Scientist: A glutamate sits among hydrophobic side chains on an exposed strand of our target, a proteinase inhibitor I42 chagasin domain-containing protein from Methylococcaceae.

The target sequence is: MRLSENDSGKTVEINASNELELILPGKSTTGYVWEVSSLDLNILELSETRFIASDKAIGAGGIEIIKLHPIATGKSKVKLIFHKPFEKNELPLKTFEVTVIIKETVMNK

The starting nanobody is: QVQLQESGGGLVQAGGSLRLSCAASGGTEPLFIMAWFRQAPGKAREFAAGISRSGRTIDYEDSVKGRFTISRDNAKNTMYLQMNSLKPEDTAVYYCAARTTLTLTIPRDEGYYDYWGKGTQVTVSS

Co-folded model of the target and the binder:
């Protein structure tokens, strides 16, 4: 399942066999990154992060992709902050949040 | 505010073992990554080992790999460093560090860590 910035505040349901992919606007040359600030690691794990620049303009945006992998059934709040990790005592520039419900994958048995 | 308290340092003969502990208190946010840094006399503070909250992501600096084992007990909010086969070059102040955001890998740069303990001295004599 893929989510964008417009899905912030939603509750989503996925099967335990599916990955959750967050596709969020980023800034390639600014030092700002999306990082997970809330996650139930008994239920979800971070499996991939990468950045794809949208064009060559200085300070131009891009897309940060964050992949979360289900490891158990349950409910997890997922929060991310858009910040500079080296700057302490700064408020995040942006936040993203969803509630994720992971259901058992129906198997033949 | 999160407070980190190291313990278990001391004087040990080369080839000996020590177990360091770092107890976390005072915060409500999960400590997604915890790490040990060490600072030998006259040197910069350097990464030694780090562990994610789940325990599934672990990283060791090359000179300690195979000799040191990092672990954590989230029920006790405590991280451990089992140090075996200690060498004189392991002599340092060992610092506990933590961060409240999760990354795919364990950061080795101290600037990524939000909270720090005061350190515990480990001295390895020949």
């Amino acid at each position: 399942m893929r989510l964008s910035e417009n899905d912030s505040g939603k509750t989503v349901e996925i099967n335990a066999s599916n990955e959750l992919e967050l596709i969020l606007p980023g800034k390639s040359t600014t030092g700002y990154v999306w990082e997970v600030s809330s996650l139930d690691l008994n239920i979800l794990e971070l499996s991939e992060t990468r950045f794809i620049a949208s064009d060559k303009a200085i300070g131009a945006g891009g897309i940060e992709i964050i992949k979360l992998h289900p490891i158990a059934t349950g409910k997890s709040k997922v929060k991310l902050i858009f910040h500079k990790p080296f700057e302490k005592n700064e408020l995040p520039l942006k936040t993203f949040e969803v509630t994720v419900i992971i259901k058992e994958t129906v198997m033949n048995k | 505010q999160v407070q980190l308290q190291e313990s278990g340092g001391g004087l040990v003969q080369a080839g000996g073992s020590l177990r360091l502990s770092c107890a976390a208190s005072g915060g409500t946010e999960p400590l997604f990554i915890m790490a040990w840094f060490r600072q030998a006399p006259g040197k910069a503070r350097e990464f030694a080992a780090g562990i994610s909250r789940s325990g599934r992501t672990i990283d060791y600096e090359d000179s300690v790999k195979g000799r040191f084992t990092i672990s954590r007990d989230n029920a006790k909010n405590t991280m451990y460093l089992q140090m075996n086969s200690l060498k004189p070059e392991d002599t340092a102040v060992y610092y506990c560090a933590a961060r409240t955001t999760l990354t795919l890998t364990i950061p080795r740069d101290e600037g990524y860590y939000d909270y720090w303990g005061k350190g515990t001295q480990v001295t390895v004599s020949s």

How do they meet?

Colleague: That glutamate is E35, numbering each chain sequentially rather than by an antibody scheme. The binder's CDR3 covers its strand and reaches target L46 and the loop carrying P85, F86 and K88. CDR1 and CDR2 gather around target L41. All structures and outcomes here are computed estimates that only experiments could confirm.

Scientist: The first step is G111P in CDR3, where the glycine backbone hydrogen-bonds to target K88. What happens?

Colleague: Predicted affinity is about the same, so the starting design remains the current lead. Proline keeps that bond and adds contact with target F86, while binder D109 loses its own contact there, perhaps an even trade.

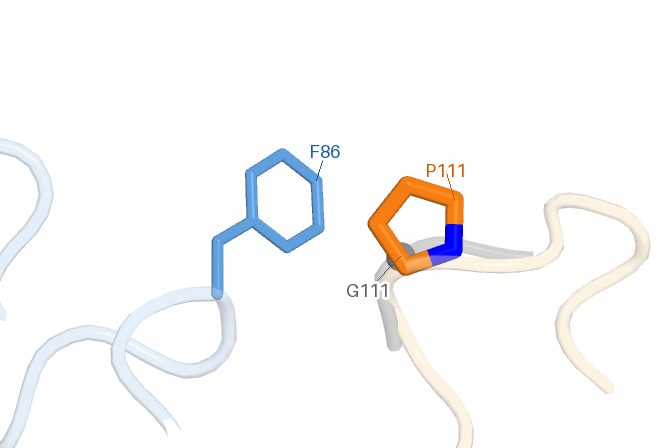
G111P is shown near target F86, with the old side chain gray, the new one orange and the target's residues blue. Only one of the repeated predictions is pictured each time, with dashes for its possible hydrogen bonds; the text goes by what most predictions agree on, which may be fewer bonds.

Scientist: What about T103R? That CDR3 threonine only grazes target E35 and L46.

Colleague: It ranks better and becomes the current lead. The arginine lies against E35 and forms a salt bridge with it. Pairing those charges probably outweighs the contact lost between binder T101 and target V36.

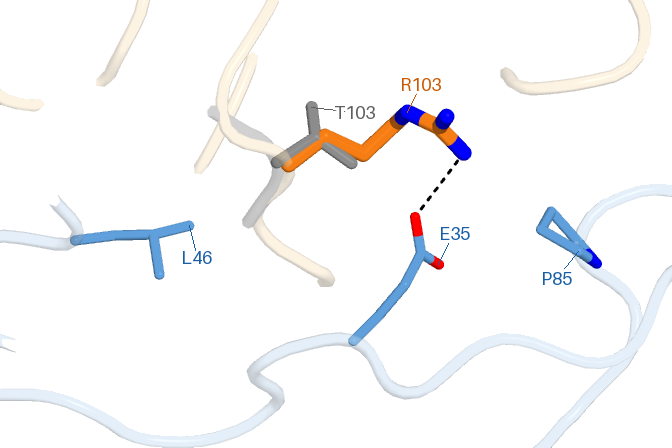
T103R is shown with target E35, L46 and P85.

Scientist: With R103 carried forward, how does T100V fare? The threonine just brushes target V36 and S37.

Colleague: It ranks about level, and the current lead stands. Valine makes the same marginal contacts, so trading a hydroxyl for a methyl probably buries little extra surface.

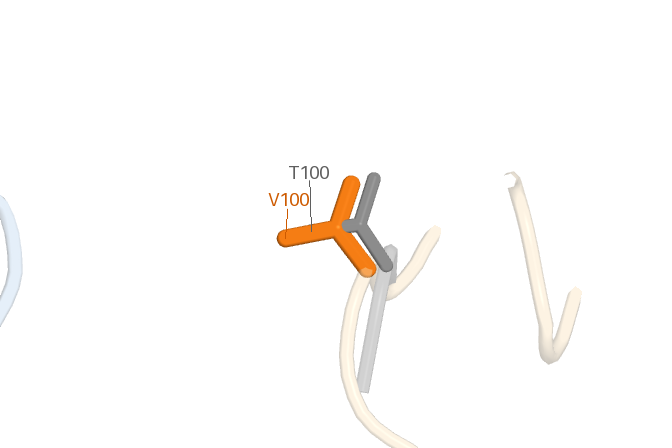
T100V is shown with no target residue close enough to be drawn.

Scientist: Next is L102F. This CDR3 leucine rests against target V36 and L46, and its backbone hydrogen-bonds to that of V36.

Colleague: Predicted affinity falls. Phenylalanine retains the backbone bond and the L46 contact but stops packing against V36. Binder R103 also gives up its E35 salt bridge for target V33, W34 and T49. The ring seems to sit differently and disturb its neighbor.

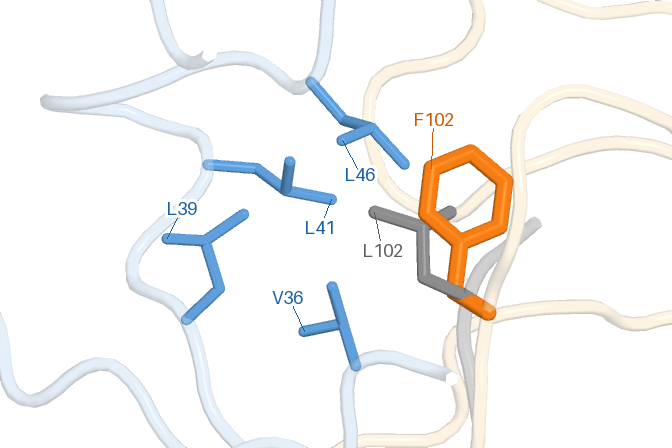
L102F is shown with target V36, L39, L41 and L46.

Scientist: And Y112W, where the CDR3 tyrosine lies against target P85 and F86?

Colleague: That underperforms in silico. Tryptophan touches the same residues, so the contacts don't explain the loss.

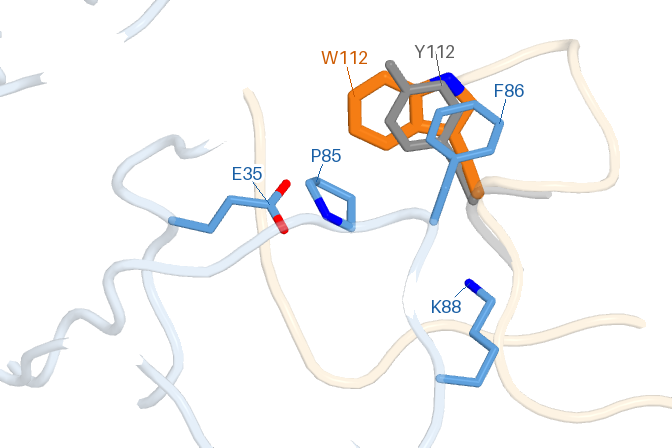
Y112W is shown with target E35, P85, F86 and K88.

Scientist: This step combines L102G and G111D. The leucine contacts target V36 and L46, and the glycine backbone bonds to target K88.

Colleague: The pair is predicted to bind much more weakly. The backbone bonds survive, but position 102 loses its side-chain packing. Binder F32 shifts from target S37 and S38 to V36, and binder T101 leaves target I81. An emptied hydrophobic patch and a floppier loop are plausible causes, though the aspartate may contribute.

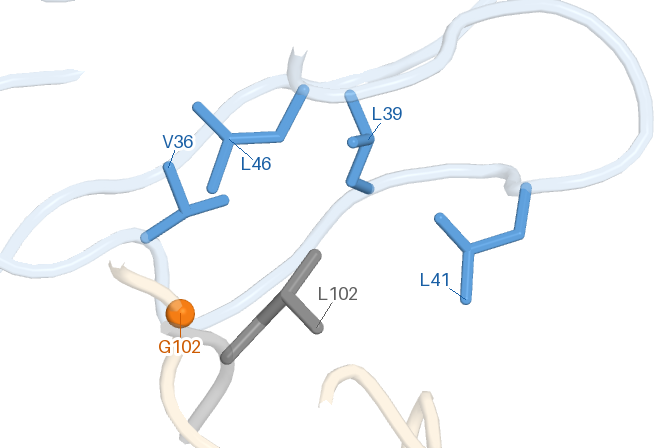
L102G is shown with target V36, L39, L41 and L46.

Scientist: What does T101G do? The threonine hydrogen-bonds to target E35 and nestles against E35, S37 and I81.

Colleague: Predicted affinity decreases. Glycine scarcely reaches target E35 and V36, and binder R103 no longer packs against E35. This spot apparently needs a side chain to fill it.

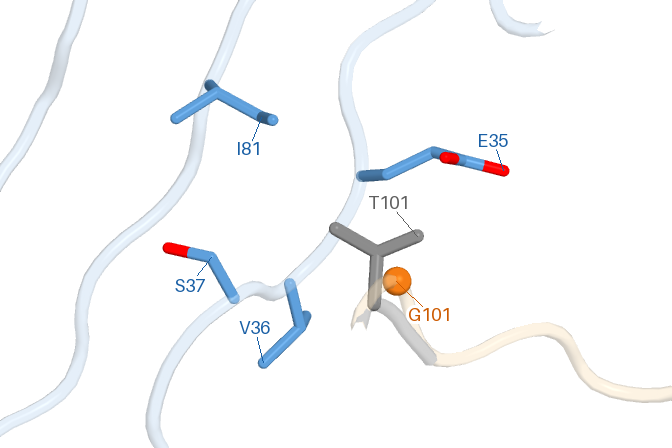
T101G is shown with target E35, V36, S37 and I81.

Scientist: How about L102V, replacing the leucine that meets target V36 and L46?

Colleague: It ranks far worse. Valine still touches both and keeps the backbone bond, but binder R103 moves its salt bridge from target E35 to E64. A shorter side chain that branches beside the backbone may reposition the loop, although the contacts hardly explain so large a drop.

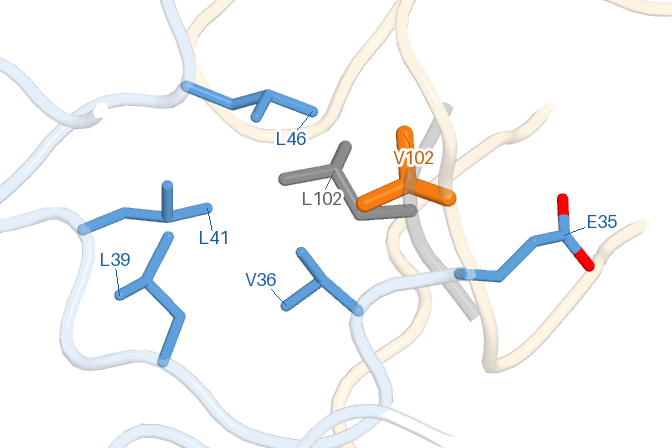
L102V is shown with target E35, V36, L39, L41 and L46.

Scientist: Suppose L102V comes with G111Y, changing both the leucine on target V36 and L46 and the glycine bonded to target K88.

Colleague: Predicted affinity falls steeply against the current lead. No reliable binding arrangement emerges, so there are no contacts to interpret. L102V is already very costly alone, which leaves the tyrosine's effect unclear.

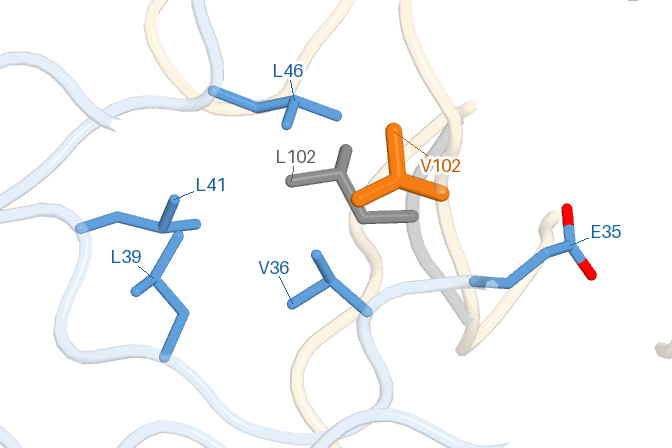
L102V is shown with target E35, V36, L39, L41 and L46.

Scientist: L102I puts an isomer in place of the leucine touching target V36 and L46. What follows?

Colleague: The design is predicted to bind more weakly. Isoleucine holds on to V36 but misses L46, and binder R103 again loses its salt bridge to target E35. Shape evidently matters here, since size and hydrophobicity hardly change.

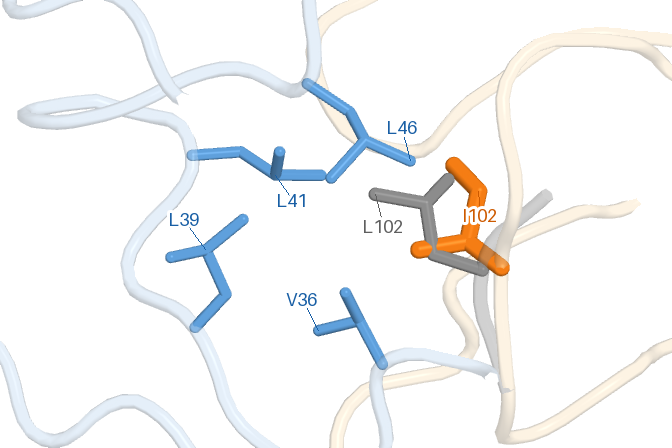
L102I is shown with target V36, L39, L41 and L46.

Scientist: And L102R, at that same contact with target V36 and L46?

Colleague: It underperforms heavily in silico, and the complex cannot be modelled with confidence. A likely reason is the cost of stripping water from a charged group to place it among hydrophobic side chains.

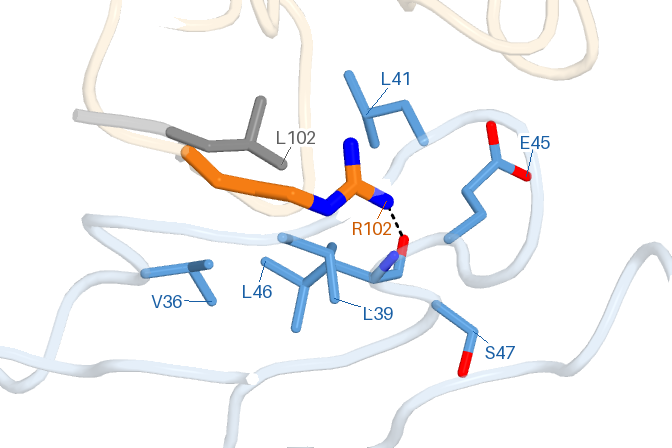
L102R is shown with target V36, L39, L41, E45, L46 and S47.

Scientist: Over in CDR2, R56L replaces an arginine that forms a salt bridge with target E45. How does it rank?

Colleague: Worse than the current lead. Leucine finds no lasting contact with the target, which suggests that the arginine's charge and reach are useful here.

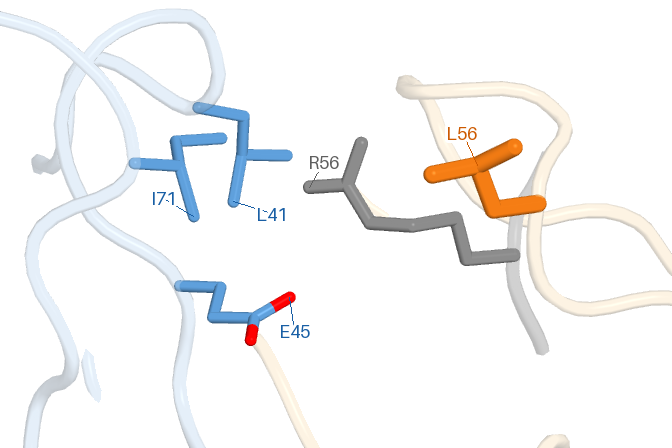
R56L is shown with target L41, E45 and I71.

Scientist: Then comes R56V with L102F, changing the arginine paired with target E45 and the leucine against target V36 and L46.

Colleague: Predicted affinity decreases sharply, and the binder's placement is too uncertain to read. The loss exceeds that of L102F alone, so removing the salt bridge probably compounds a poorer fit in CDR3.

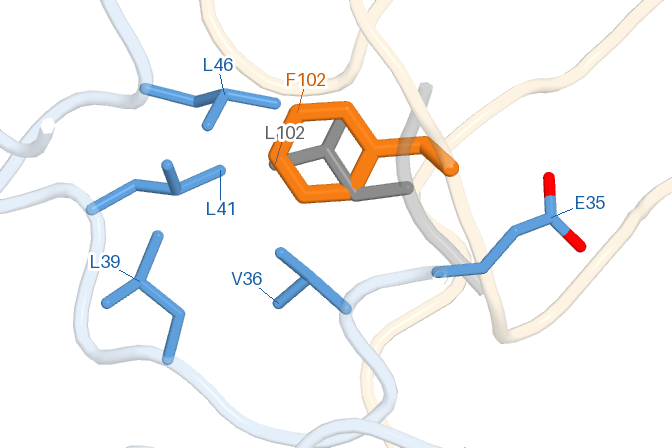
L102F is shown with target E35, V36, L39, L41 and L46.

Scientist: What about T101L? The threonine has its hydrogen bond to target E35 and its packing against E35, S37 and I81.

Colleague: Predicted affinity rises, and the current lead now carries T101L alongside T103R. Leucine gives up the hydrogen bond but packs against the same residues. Given the glycine result, filling this space with nonpolar surface seems to matter more than keeping the hydroxyl.

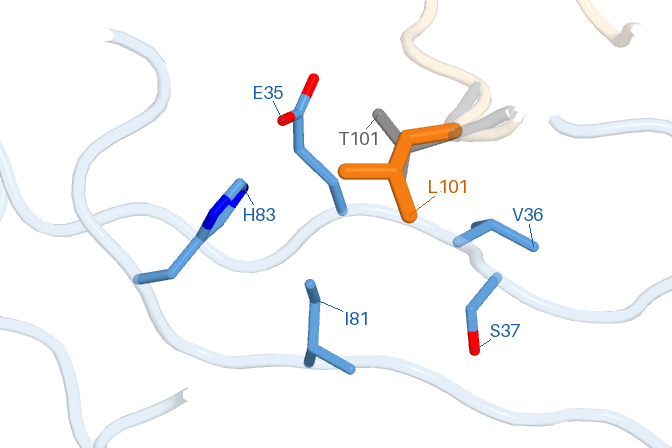
T101L is shown with target E35, V36, S37, I81 and H83.

Scientist: The next step pairs S54R with D109G. The CDR2 serine touches target L41, and the CDR3 aspartate touches target F86.

Colleague: Together they rank worse. Arginine keeps the L41 contact and adds a hydrogen bond to its backbone, but glycine makes no stable contact, and binder F32 leaves target S37. Lost packing or a looser CDR3 may outweigh the new bond, though the substitutions can't be judged separately.

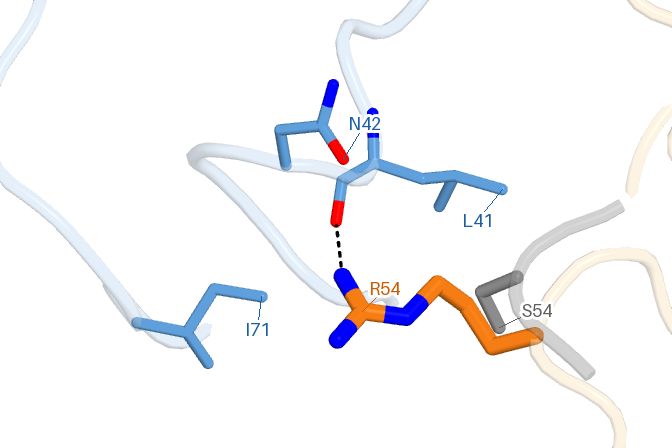
S54R is shown with target L41, N42 and I71.

Scientist: How do G111D and Y112E do together? The glycine backbone bonds to target K88, and the tyrosine leans on target P85 and F86.

Colleague: Predicted affinity falls. Those contacts persist, the aspartate also meets F86, and binder Y113 gains a backbone bond to K88. However, binder F32 and S54 lose touch with target S37 and L41, respectively. Carboxylates may be poor partners for the proline and phenylalanine rings despite the nearby lysine, but neither substitution is isolated.

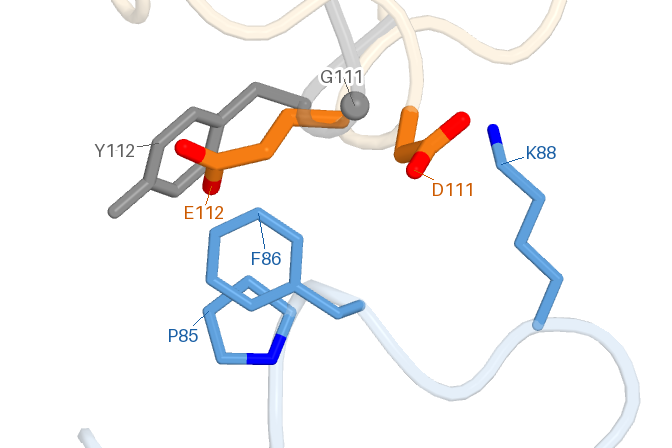
Y112E and G111D are shown with target P85, F86 and K88.

Scientist: Now take R103I with Y112K. The arginine pairs with target E35, and the tyrosine covers target P85 and F86.

Colleague: This design is predicted to bind far more weakly, with no dependable model of the complex. Isoleucine cannot form the salt bridge, and lysine lacks the aromatic ring, so either or both could be responsible.

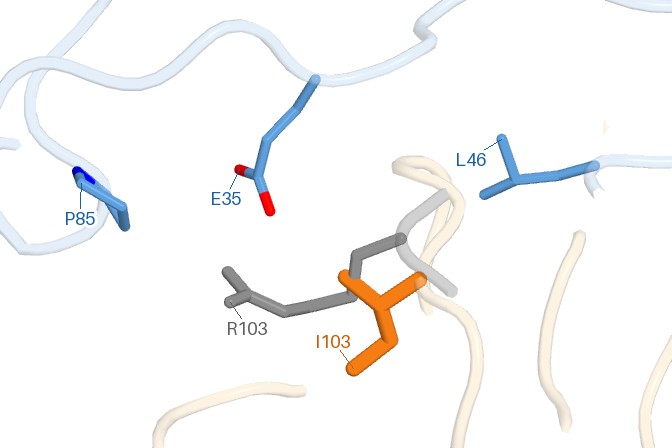
R103I is shown with target E35, L46 and P85.

Scientist: What of T57N with L102Y? The CDR2 threonine has no consistent target contact. In the current lead, the leucine touches target L46 and keeps its backbone bond to target V36.

Colleague: The pair outperforms the current lead in silico, and both are carried forward. Tyrosine preserves the backbone bond, packs against target V36, L39, L41 and L46, and hydrogen-bonds to target E45, which the asparagine only skims. Binder S54 also bonds to E45, and binder R56 reaches target I71, while binder F32 and L104 lose target S37 and S47, respectively.

The hydroxyl may anchor the ring in a way phenylalanine cannot. Still, T57N comes with it, and the phenylalanine designs lack T101L, so tyrosine can't take sole credit.

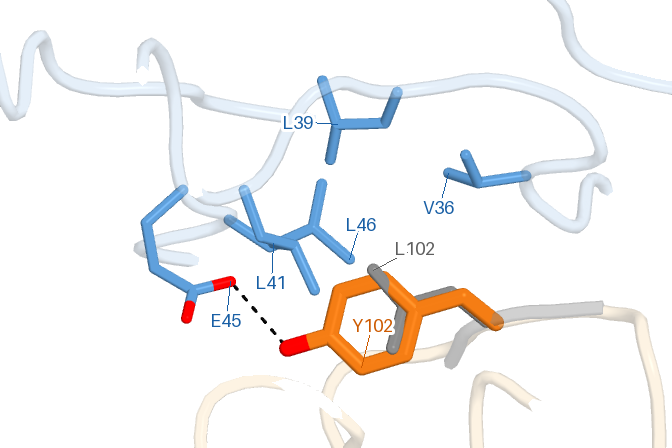
L102Y is shown with target V36, L39, L41, E45 and L46.

Scientist: And G111R, at the glycine whose backbone bonds to target K88?

Colleague: Predicted affinity is essentially unchanged, so glycine stays. Like proline, arginine keeps the bond and adds contact with target F86, which seems to offer little net benefit.

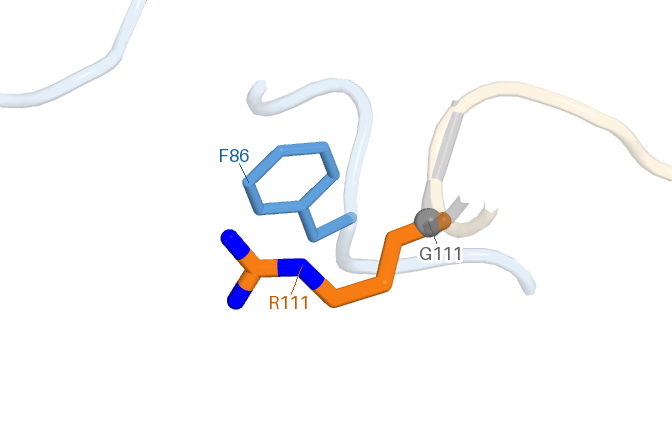
G111R is shown with target F86.

Scientist: Which design is best overall?

Colleague: The one carrying T57N, T101L, L102Y and T103R. It ranks far better than the start, and its interface is predicted with confidence.

Its sequence is: QVQLQESGGGLVQAGGSLRLSCAASGGTEPLFIMAWFRQAPGKAREFAAGISRSGRNIDYEDSVKGRFTISRDNAKNTMYLQMNSLKPEDTAVYYCAARTLYRLTIPRDEGYYDYWGKGTQVTVSS

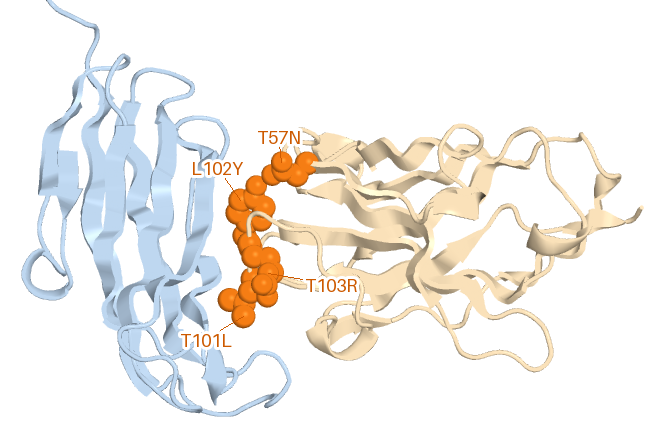
The whole final complex is shown with the target pale blue, the binder pale orange and the side chains that differ from the start as orange spheres.

Scientist: So what does this target want from a binder?

Colleague: The predictions favor an interface centered on binder positions 101 to 103. At 101, they favor leucine filling the space by target E35, S37 and I81. Position 102 bonds to the target's V36 backbone and needs a side chain shaped for the adjoining hydrophobic patch. Leucine serves, and tyrosine, accompanied by N57, ranks better while also reaching target E45. At 103, arginine joins binder R99 in pairing with target E35.

Around that center, the favored design keeps binder R56 paired with target E45 and binder Y112 against target P85 and F86. Binder F32 on target L39 and L41, binder L104 on target L46 and E48, and binder D114 paired with target K88 also persist, though no step tests them. Valine at binder position 100 and proline or arginine at 111 make little difference.

The predictions argue against glycine at binder position 101, leucine at 56, tryptophan at 112, and small, beta-branched or positively charged residues at 102, where phenylalanine also falls short. They favor close fit on the hydrophobic patches and positive charges facing target E35 and E45.